The target was an ABM domain-containing protein with this sequence: MKAMIAWWDLGASQQTAGTLRAFIREEAGKSWSHIPGLVLKFWISSPEQNRWGAVLIWESAEAAGAARLPRSAAEIIGHPLDFREWFDVEATVEGDHGLPSLDGLGPALQPPPEQPGT

The starting binder was this nanobody, numbered sequentially along its chain: QVQLQESGGGLVQPGGSLRLSCAASGFLDINYDTYWVRQAPEKGLEWVSVIDDFTDYKYYADSVKGRFTVSRDNAKNTLYLQMNSLKPEDAAQYYCAKGKRYRSTLKIAVRGQGTQVTVSS

Folding the sequences together gives this model.
Amino acid sequence: MKAMIAWWDLGASQQTAGTLRAFIREEAGKSWSHIPGLVLKFWISSPEQNRWGAVLIWESAEAAGAARLPRSAAEIIGHPLDFREWFDVEATVEGDHGLPSLDGLGPALQPPPEQPGT
Amino acid sequence: QVQLQESGGGLVQPGGSLRLSCAASGFLDINYDTYWVRQAPEKGLEWVSVIDDFTDYKYYADSVKGRFTVSRDNAKNTLYLQMNSLKPEDAAQYYCAKGKRYRSTLKIAVRGQGTQVTVSS
Repeated sequence: MKAMIAWWDLGASQQTAGTLRAFIREEAGKSWSHIPGLVLKFWISSPEQNRWGAVLIWESAEAAGAARLPRSAAEIIGHPLDFREWFDVEATVEGDHGLPSLDGLGPALQPPPEQPGT
Repeated sequence: QVQLQESGGGLVQPGGSLRLSCAASGFLDINYDTYWVRQAPEKGLEWVSVIDDFTDYKYYADSVKGRFTVSRDNAKNTLYLQMNSLKPEDAAQYYCAKGKRYRSTLKIAVRGQGTQVTVSS
């Protein structure tokens, strides 16, 4: 099992966390959910450091190497990753949480609440 | 072990074209990307283009955008750099390399001997 952590510094890009949230909201779930051997992907940001990235968990290095990746933020950010490291996953524990699923979580995948009475 | 060998350099007039080739043997790992870098006399190493080995996205330095195109032939284990509209400032020793970027810093793990590009008016 492999983990990849990657991020961009957005200072050289026209993209912001806001534009990237919108990009993911339009593209997420329909493209990444069908990739064989992808265990989990979550997007991460640091507003203070002006960074955007992701963490990917793969069943194996072979699955990661064989994957055909969908359209990603890499296309619109416009420069190479500022960081990418691959790790062996040494152990996992699933916590006791009240979440029914990890799918669809986070502010990028949830639309703003509709305002009533307008 | 990864070995890289560049070819296709030469003398060209301003506005001319060249195609560089990089023959690769072996594979380092998925942590590294494939770069074209160059070094002019009395200057530091400058990255020119990269293929992200994981995503296949291609990126170019601003100085070469729209003029240079990188491509890969996986069946031949060969990387290409098509250089069009060459300028005197493009004259340099060109290297193909396996490297890893941290912010604006490029660390080269492996490179070839290079191929010389000369642009004369």

Everything said here about structure and binding was drawn from computed predictions, not from measurements.

Carrying Y57L and R103L, the binder was predicted to bind better than the starting design. In CDR3, Arg103 had formed a salt bridge with the target's Asp9 but also sat near its positively charged Arg51. Leu103 packed against target Trp7 and Asp82 and kept the main-chain hydrogen bond to the latter, so packing and relief from repulsion may have outweighed the lost bridge. In CDR2, Leu57 rested on target Ala74 and Glu75, as tyrosine had. This variant became the reference, the best design so far and the basis for further mutations.

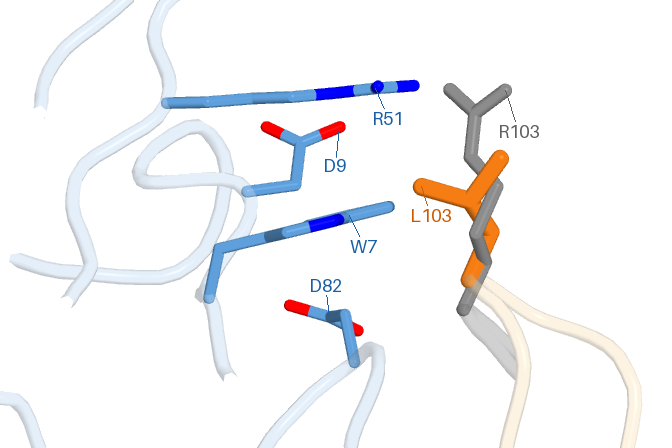
R103L, with the old side chain gray, the new one orange, and target Trp7, Asp9, Arg51 and Asp82 blue. These views use one predicted model apiece and draw its polar contacts as dashes; the discussion ignores those that don't recur across predictions.

Judged against the reference, L57M with Y59V conferred greatly diminished predicted binding. The binder's Tyr59 had lain along target Gly78, His79 and Pro80 and hydrogen-bonded to the backbone of Ala74. Valine may have been too short to cover that loop, but the variant could not be placed reliably, leaving its contacts unknown.

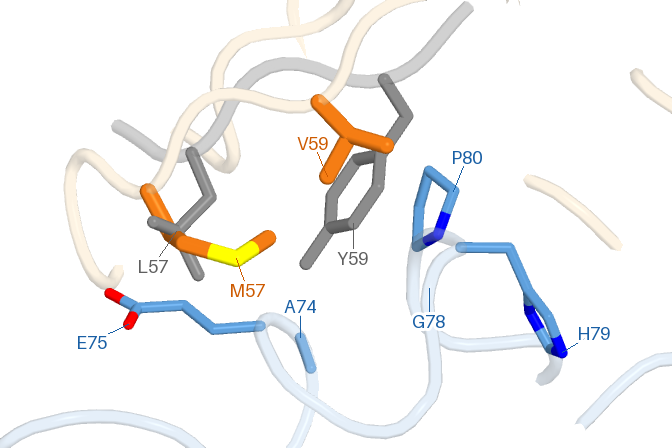
Y59V and L57M beside target Ala74, Glu75, Gly78, His79 and Pro80.

The N31I and T55I mutations reduced predicted affinity. In CDR1, Ile31 still packed against target Trp86 but could not make the hydrogen bond that Asn31 had offered to its backbone. The binder's Ile55, like the threonine before it, only grazed the target, so a polar contact seemed to have been surrendered for little return.

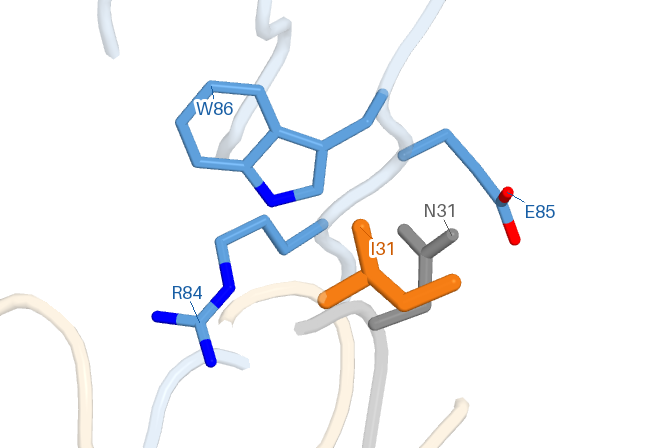
N31I with target Arg84, Glu85 and Trp86.

With I30D and L57R, predicted binding went down sharply, and no dependable bound arrangement emerged. The binder's Ile30 had leaned on target Trp86, and its Leu57 on target Ala74 and Glu75. Both mutations put charge where a nonpolar side chain had packed, which can be costly because charged groups resist giving up their surrounding water.

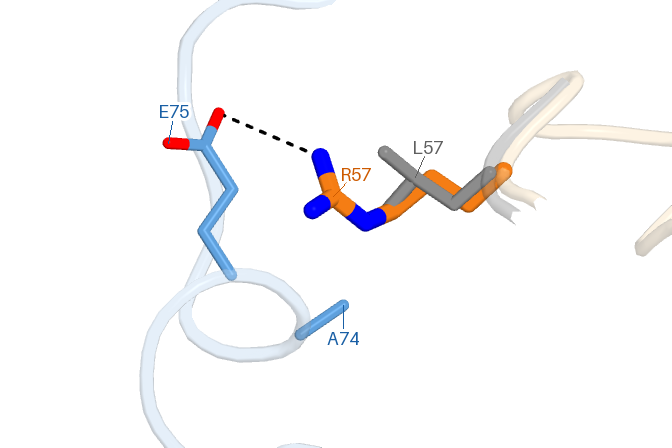
L57R next to target Ala74 and Glu75.

F54L and R101M left the binder's modelled hold on the target looser than that of the reference. In CDR2, Phe54 had reached target Met4, Trp58, Leu69 and Trp86, whereas Leu54 retained only Trp86. The binder's Arg101 and its replacement both merely brushed the stretch around target Asp82, but the adjacent Tyr102 came off target Trp7. New CDR1 contacts with target Ala61 and Arg84 apparently did not compensate.

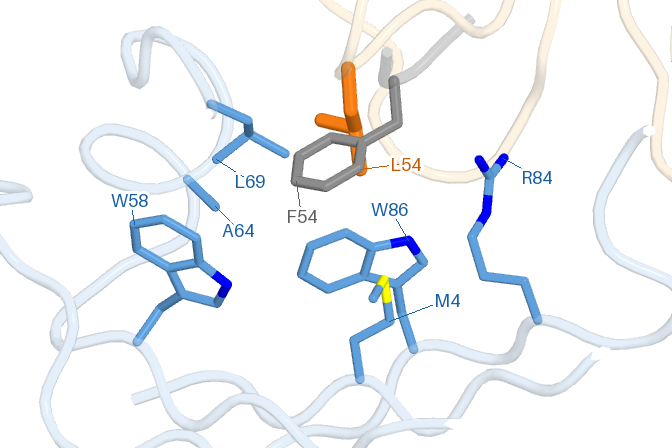
F54L among target Met4, Trp58, Ala64, Leu69 and Trp86.

Carrying V50I and D53V, the binder was predicted to bind better, and this variant became the reference. Its Ile50 sat on target Pro80 as valine had, while its Val53 lightly touched target Arg84, where aspartate had made no lasting contact. The binder's Arg101 gained packing and a hydrogen bond at target Pro80, although its Tyr59 lost the bond to target Ala74. A better fit around the proline was plausible, but neither mutation could be credited alone.

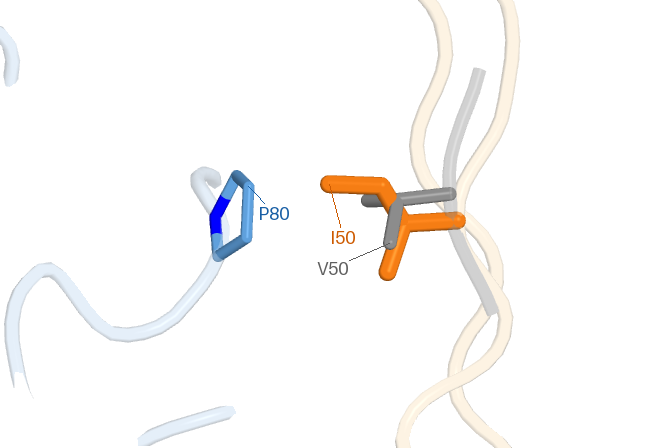
V50I beside target Pro80.

Judged against this new reference, T55I with R101L conferred much weaker computed binding. The binder's Arg101 had been salt-bridged to target Asp82 and hydrogen-bonded to the backbone of Pro80 and Leu81, none of which leucine could reproduce. Its CDR3 neighbours also lost their packing on target Trp7, suggesting that the arginine helped seat the loop. The binder's Ile55 again made only glancing contact.

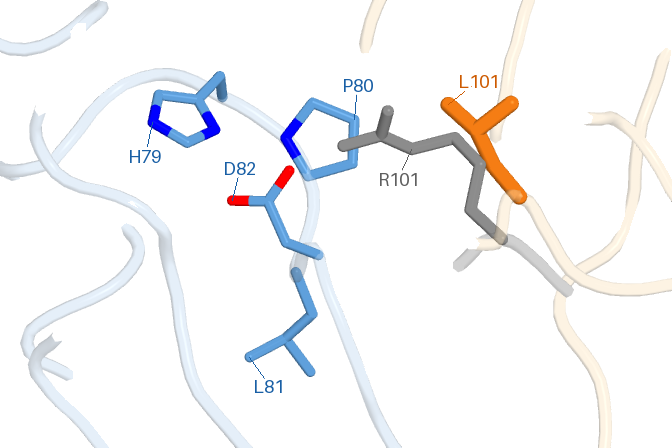
R101L with target His79, Pro80, Leu81 and Asp82.

The F54I and D56R mutations enhanced predicted affinity, and both were carried into the reference. The binder's Ile54 gave up target Ala64 but stayed against Leu69 and Trp86, so this hydrophobic patch did not appear to require an aromatic ring. Its Arg56 hydrogen-bonded to the backbone of target Gly65, whereas Asp56 had lacked a stable partner. A long hydrogen-bond donor may have extended the interface to that helix.

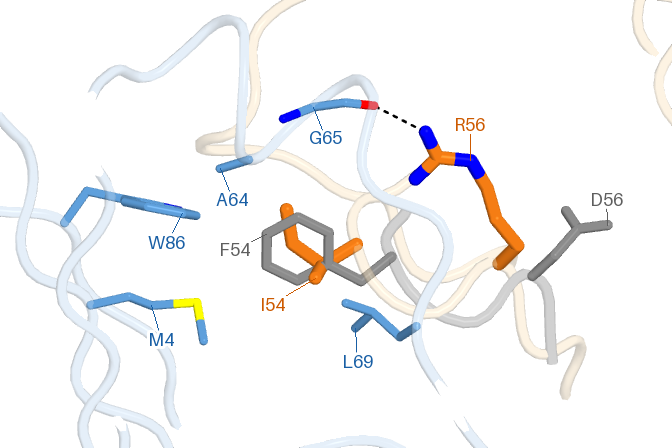
F54I and D56R with target Met4, Ala64, Gly65, Leu69 and Trp86.

With I54V and Y59L, predicted binding fell steeply, and the binder's position became uncertain. Both side chains shrank, Ile54 where it had met target Leu69 and Trp86, and Tyr59 where it had covered target His79 and Pro80. As in the Y59V variant, losing the broad ring was a likely cause, though again it was not the only change.

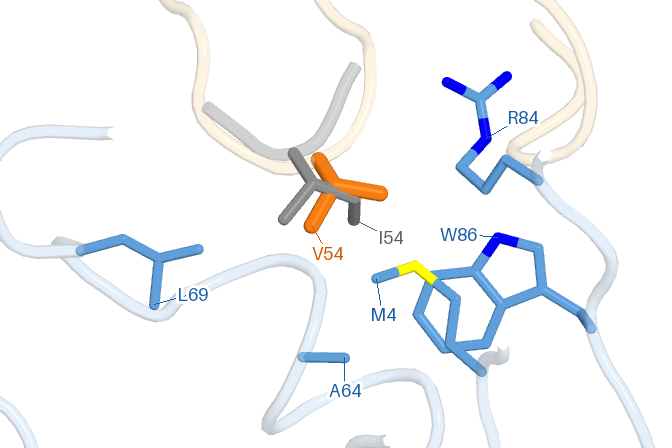
I54V among target Met4, Ala64, Leu69, Arg84 and Trp86.

I50L and R56L loosened the binder's predicted hold relative to the reference. Its Leu50 still met target Pro80, but its Leu56 had no side-chain donor for target Gly65 and found no other steady contact. The hydrogen bond from binder Arg101 to target Pro80 also disappeared. These polar losses offered the simplest explanation.

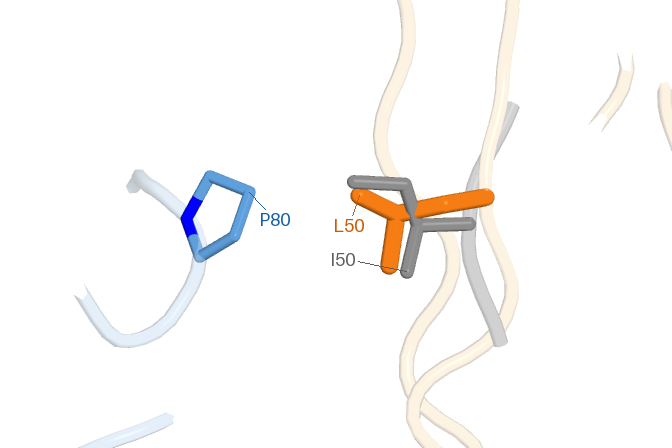
I50L beside target Pro80.

Carrying R101M and L103G, the binder was expected to bind worse than the reference. Its Met101 lacked the arginine's salt bridge and hydrogen bonds. Its Gly103 preserved the main-chain bond to target Asp82, which needs no side chain, but lost the leucine's packing. Between them, Tyr102 slipped off target Trp7 and Phe83, consistent with a general loosening of CDR3.

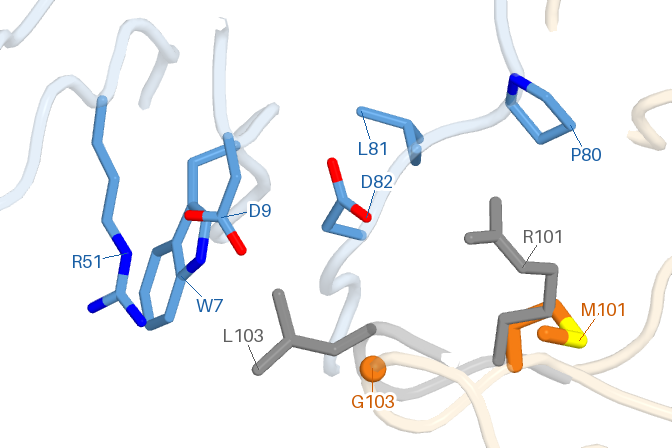
R101M and L103G with target Trp7, Pro80, Leu81 and Asp82.

Judged against the reference, D52E with K100Q conferred diminished predicted binding. The binder's Asp52 had paired with target Arg84, but the longer glutamate went to Pro80 and Leu81 instead, so conserving the charge did not conserve the partner. Its Gln100 hydrogen-bonded to the backbone of target Arg84 in place of the lysine's salt bridge to Glu85. The new contacts were apparently worth less than the charge pairs.

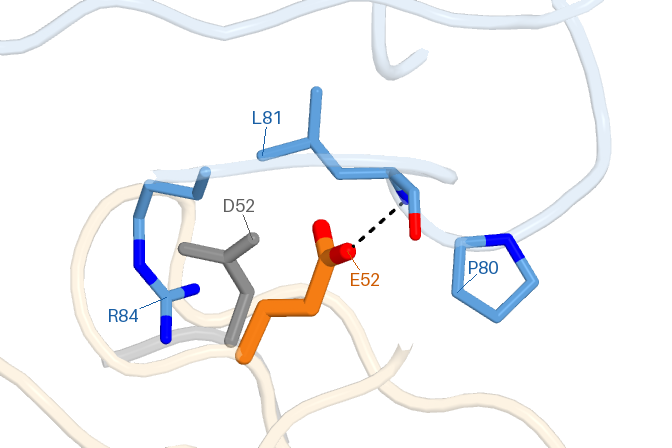
D52E with target Pro80, Leu81 and Arg84.

The I30Y and N31R mutations were roughly neutral for predicted affinity and were not kept. The binder's Tyr30 reproduced the isoleucine's packing on target Ala61 and Trp86, along with its main-chain hydrogen bond to Trp86. Binder position 31 made only marginal contact before and after. This edge of CDR1 seemed to have room for larger residues without rewarding them.

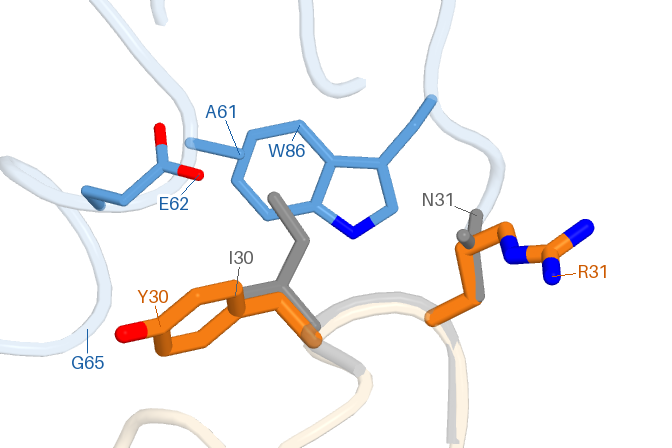
I30Y and N31R near target Ala61, Glu62, Gly65 and Trp86.

With D33Q and K100N, computed binding went down a long way. The binder's Asp33 and Lys100 had formed salt bridges with Arg84 and Glu85, respectively, neighbours on a target strand. Their neutral replacements only skimmed Arg84, and binder Arg56 now lay near the like charge of target Arg68. Together with the K100Q variant, this suggested that matching the strand's charges mattered.

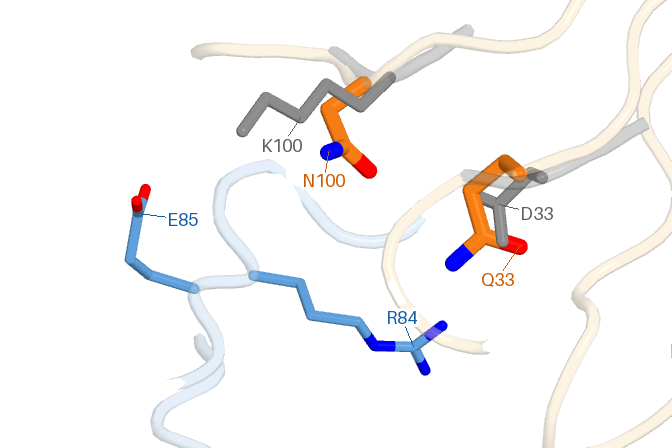
K100N and D33Q with target Arg84 and Glu85.

R101M and Y102W left the modelled grip weaker than in the reference. The binder's Met101 packed against target Asp82 but could not pair with its charge. Its Trp102 kept target Phe83 and met Glu85 instead of Trp7, while its Leu103 lost its own packing. The larger ring evidently did not make up for these losses.

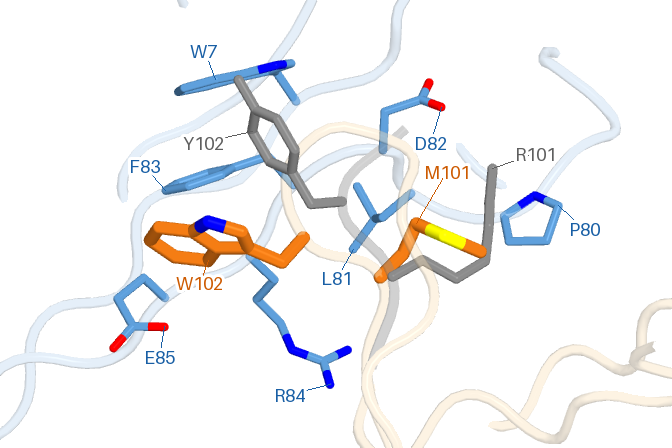
R101M and Y102W with target Trp7, Asp82, Phe83 and Glu85.

Carrying R101Y and Y102M, the binder was predicted to bind worse than the reference. Its Tyr101 scarcely reached target Leu81 and Asp82, and its Met102 held target Phe83 but not Trp7. Even the unchanged Leu103 lost its packing and its main-chain bond to target Asp82. Bulk alone seemed a poor substitute for the arginine's charge and hydrogen bonding.

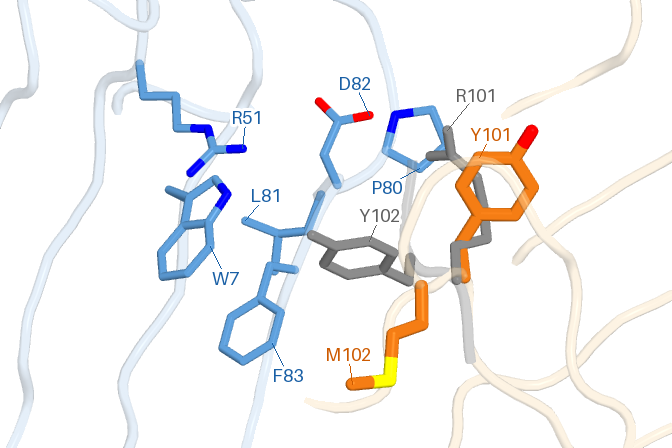
Y102M and R101Y with target Trp7, Leu81, Asp82 and Phe83.

Judged against the reference, I54L with L103G conferred essentially no change in predicted binding, and the reference stood. The binder's Leu54 kept target Trp86 and traded Leu69 for Met4. Its Gly103 retained only the main-chain bond to target Asp82, while its Tyr102 left target Trp7 to pack against and hydrogen-bond with Glu85. The side chain at 103 thus looked dispensable here, which pointed to R101M as the likelier liability in the earlier pairing with L103G.

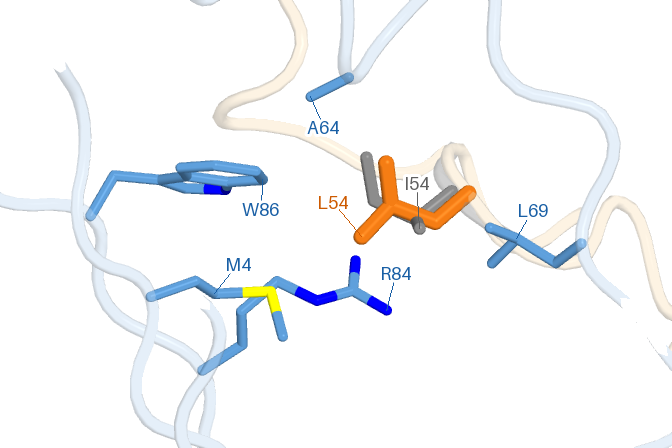
I54L among target Met4, Ala64, Leu69, Arg84 and Trp86.

The I30L and D33E mutations reduced modelled affinity. The binder's Leu30 kept the contacts with target Ala61 and Trp86, and its Glu33 kept the salt bridge to target Arg84. Elsewhere, binder Ile54 gained packing on that arginine and binder Arg101 lost its hydrogen bond to target Pro80. The contacts did not clearly explain the decline.

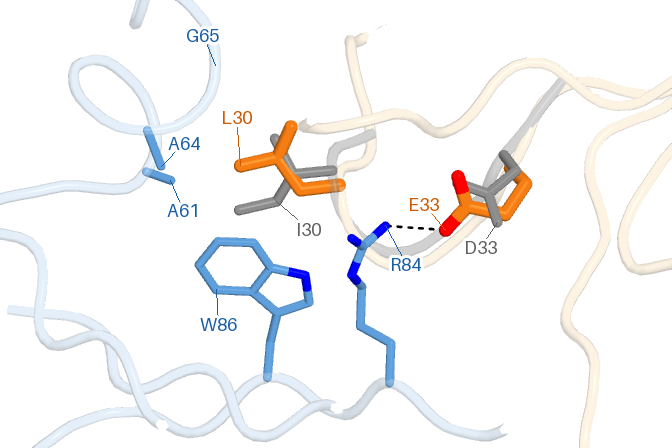
I30L and D33E with target Ala61, Arg84 and Trp86.

With D52Y and V53Y, predicted binding dropped drastically, and no trustworthy complex was obtained. The mutations removed the charge with which binder Asp52 had engaged target Arg84 and put bulky rings side by side in CDR2. Lost charge pairing, crowding or both could have been responsible.

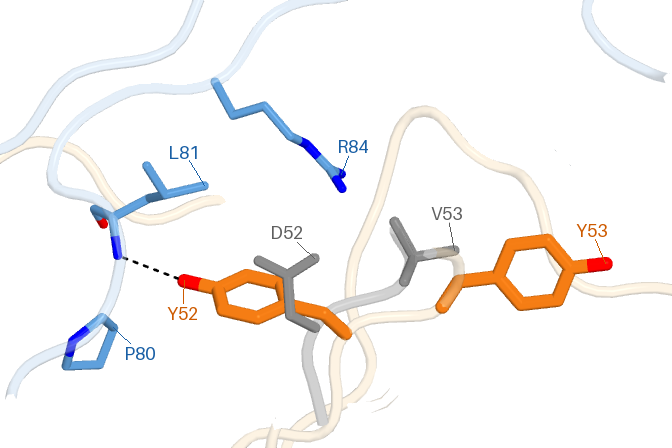
D52Y and V53Y near target Pro80, Leu81 and Arg84.

The best design overall carried V50I, D53V, F54I, D56R, Y57L and R103L. It was predicted to bind far better than the start, with a confidently modelled interface, and had this sequence: QVQLQESGGGLVQPGGSLRLSCAASGFLDINYDTYWVRQAPEKGLEWVSIIDVITRLKYYADSVKGRFTVSRDNAKNTLYLQMNSLKPEDAAQYYCAKGKRYLSTLKIAVRGQGTQVTVSS

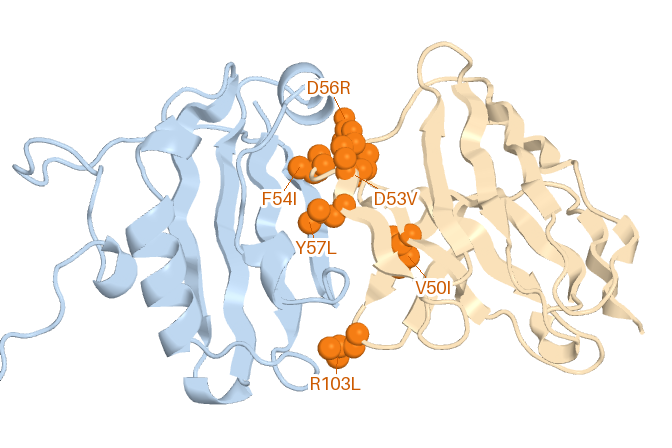
The final complex, with the target pale blue, the binder pale orange and the side chains that differ from the start as orange spheres.

The predictions favored a binder that matched the charges along the target strand from Asp82 to Glu85: aspartates at binder positions 33 and 52 for Arg84, lysine at 100 for Glu85, and arginine at 101 for Asp82 and the backbone just before it. Around these, they favored nonpolar packing from binder position 30 onto target Ala61 and Trp86, from 54 onto Leu69 and Trp86, from 50 onto Pro80, and from 57 onto Ala74 and Glu75. The preferred binder also had Tyr59 over target His79 and Pro80, Tyr102 against target Trp7 and Phe83, Arg56 reaching the backbone of target Gly65, and an uncharged residue at 103 with its main chain bonded to target Asp82.

Because mutations came in pairs, each single-position preference remained an inference. With that caution, the predictions argued against replacing the binder's Arg101, neutralizing Lys100, lengthening or neutralizing Asp33 and Asp52, shrinking Tyr59, putting charge at 30 and 57, or crowding 52 and 53 with aromatic rings.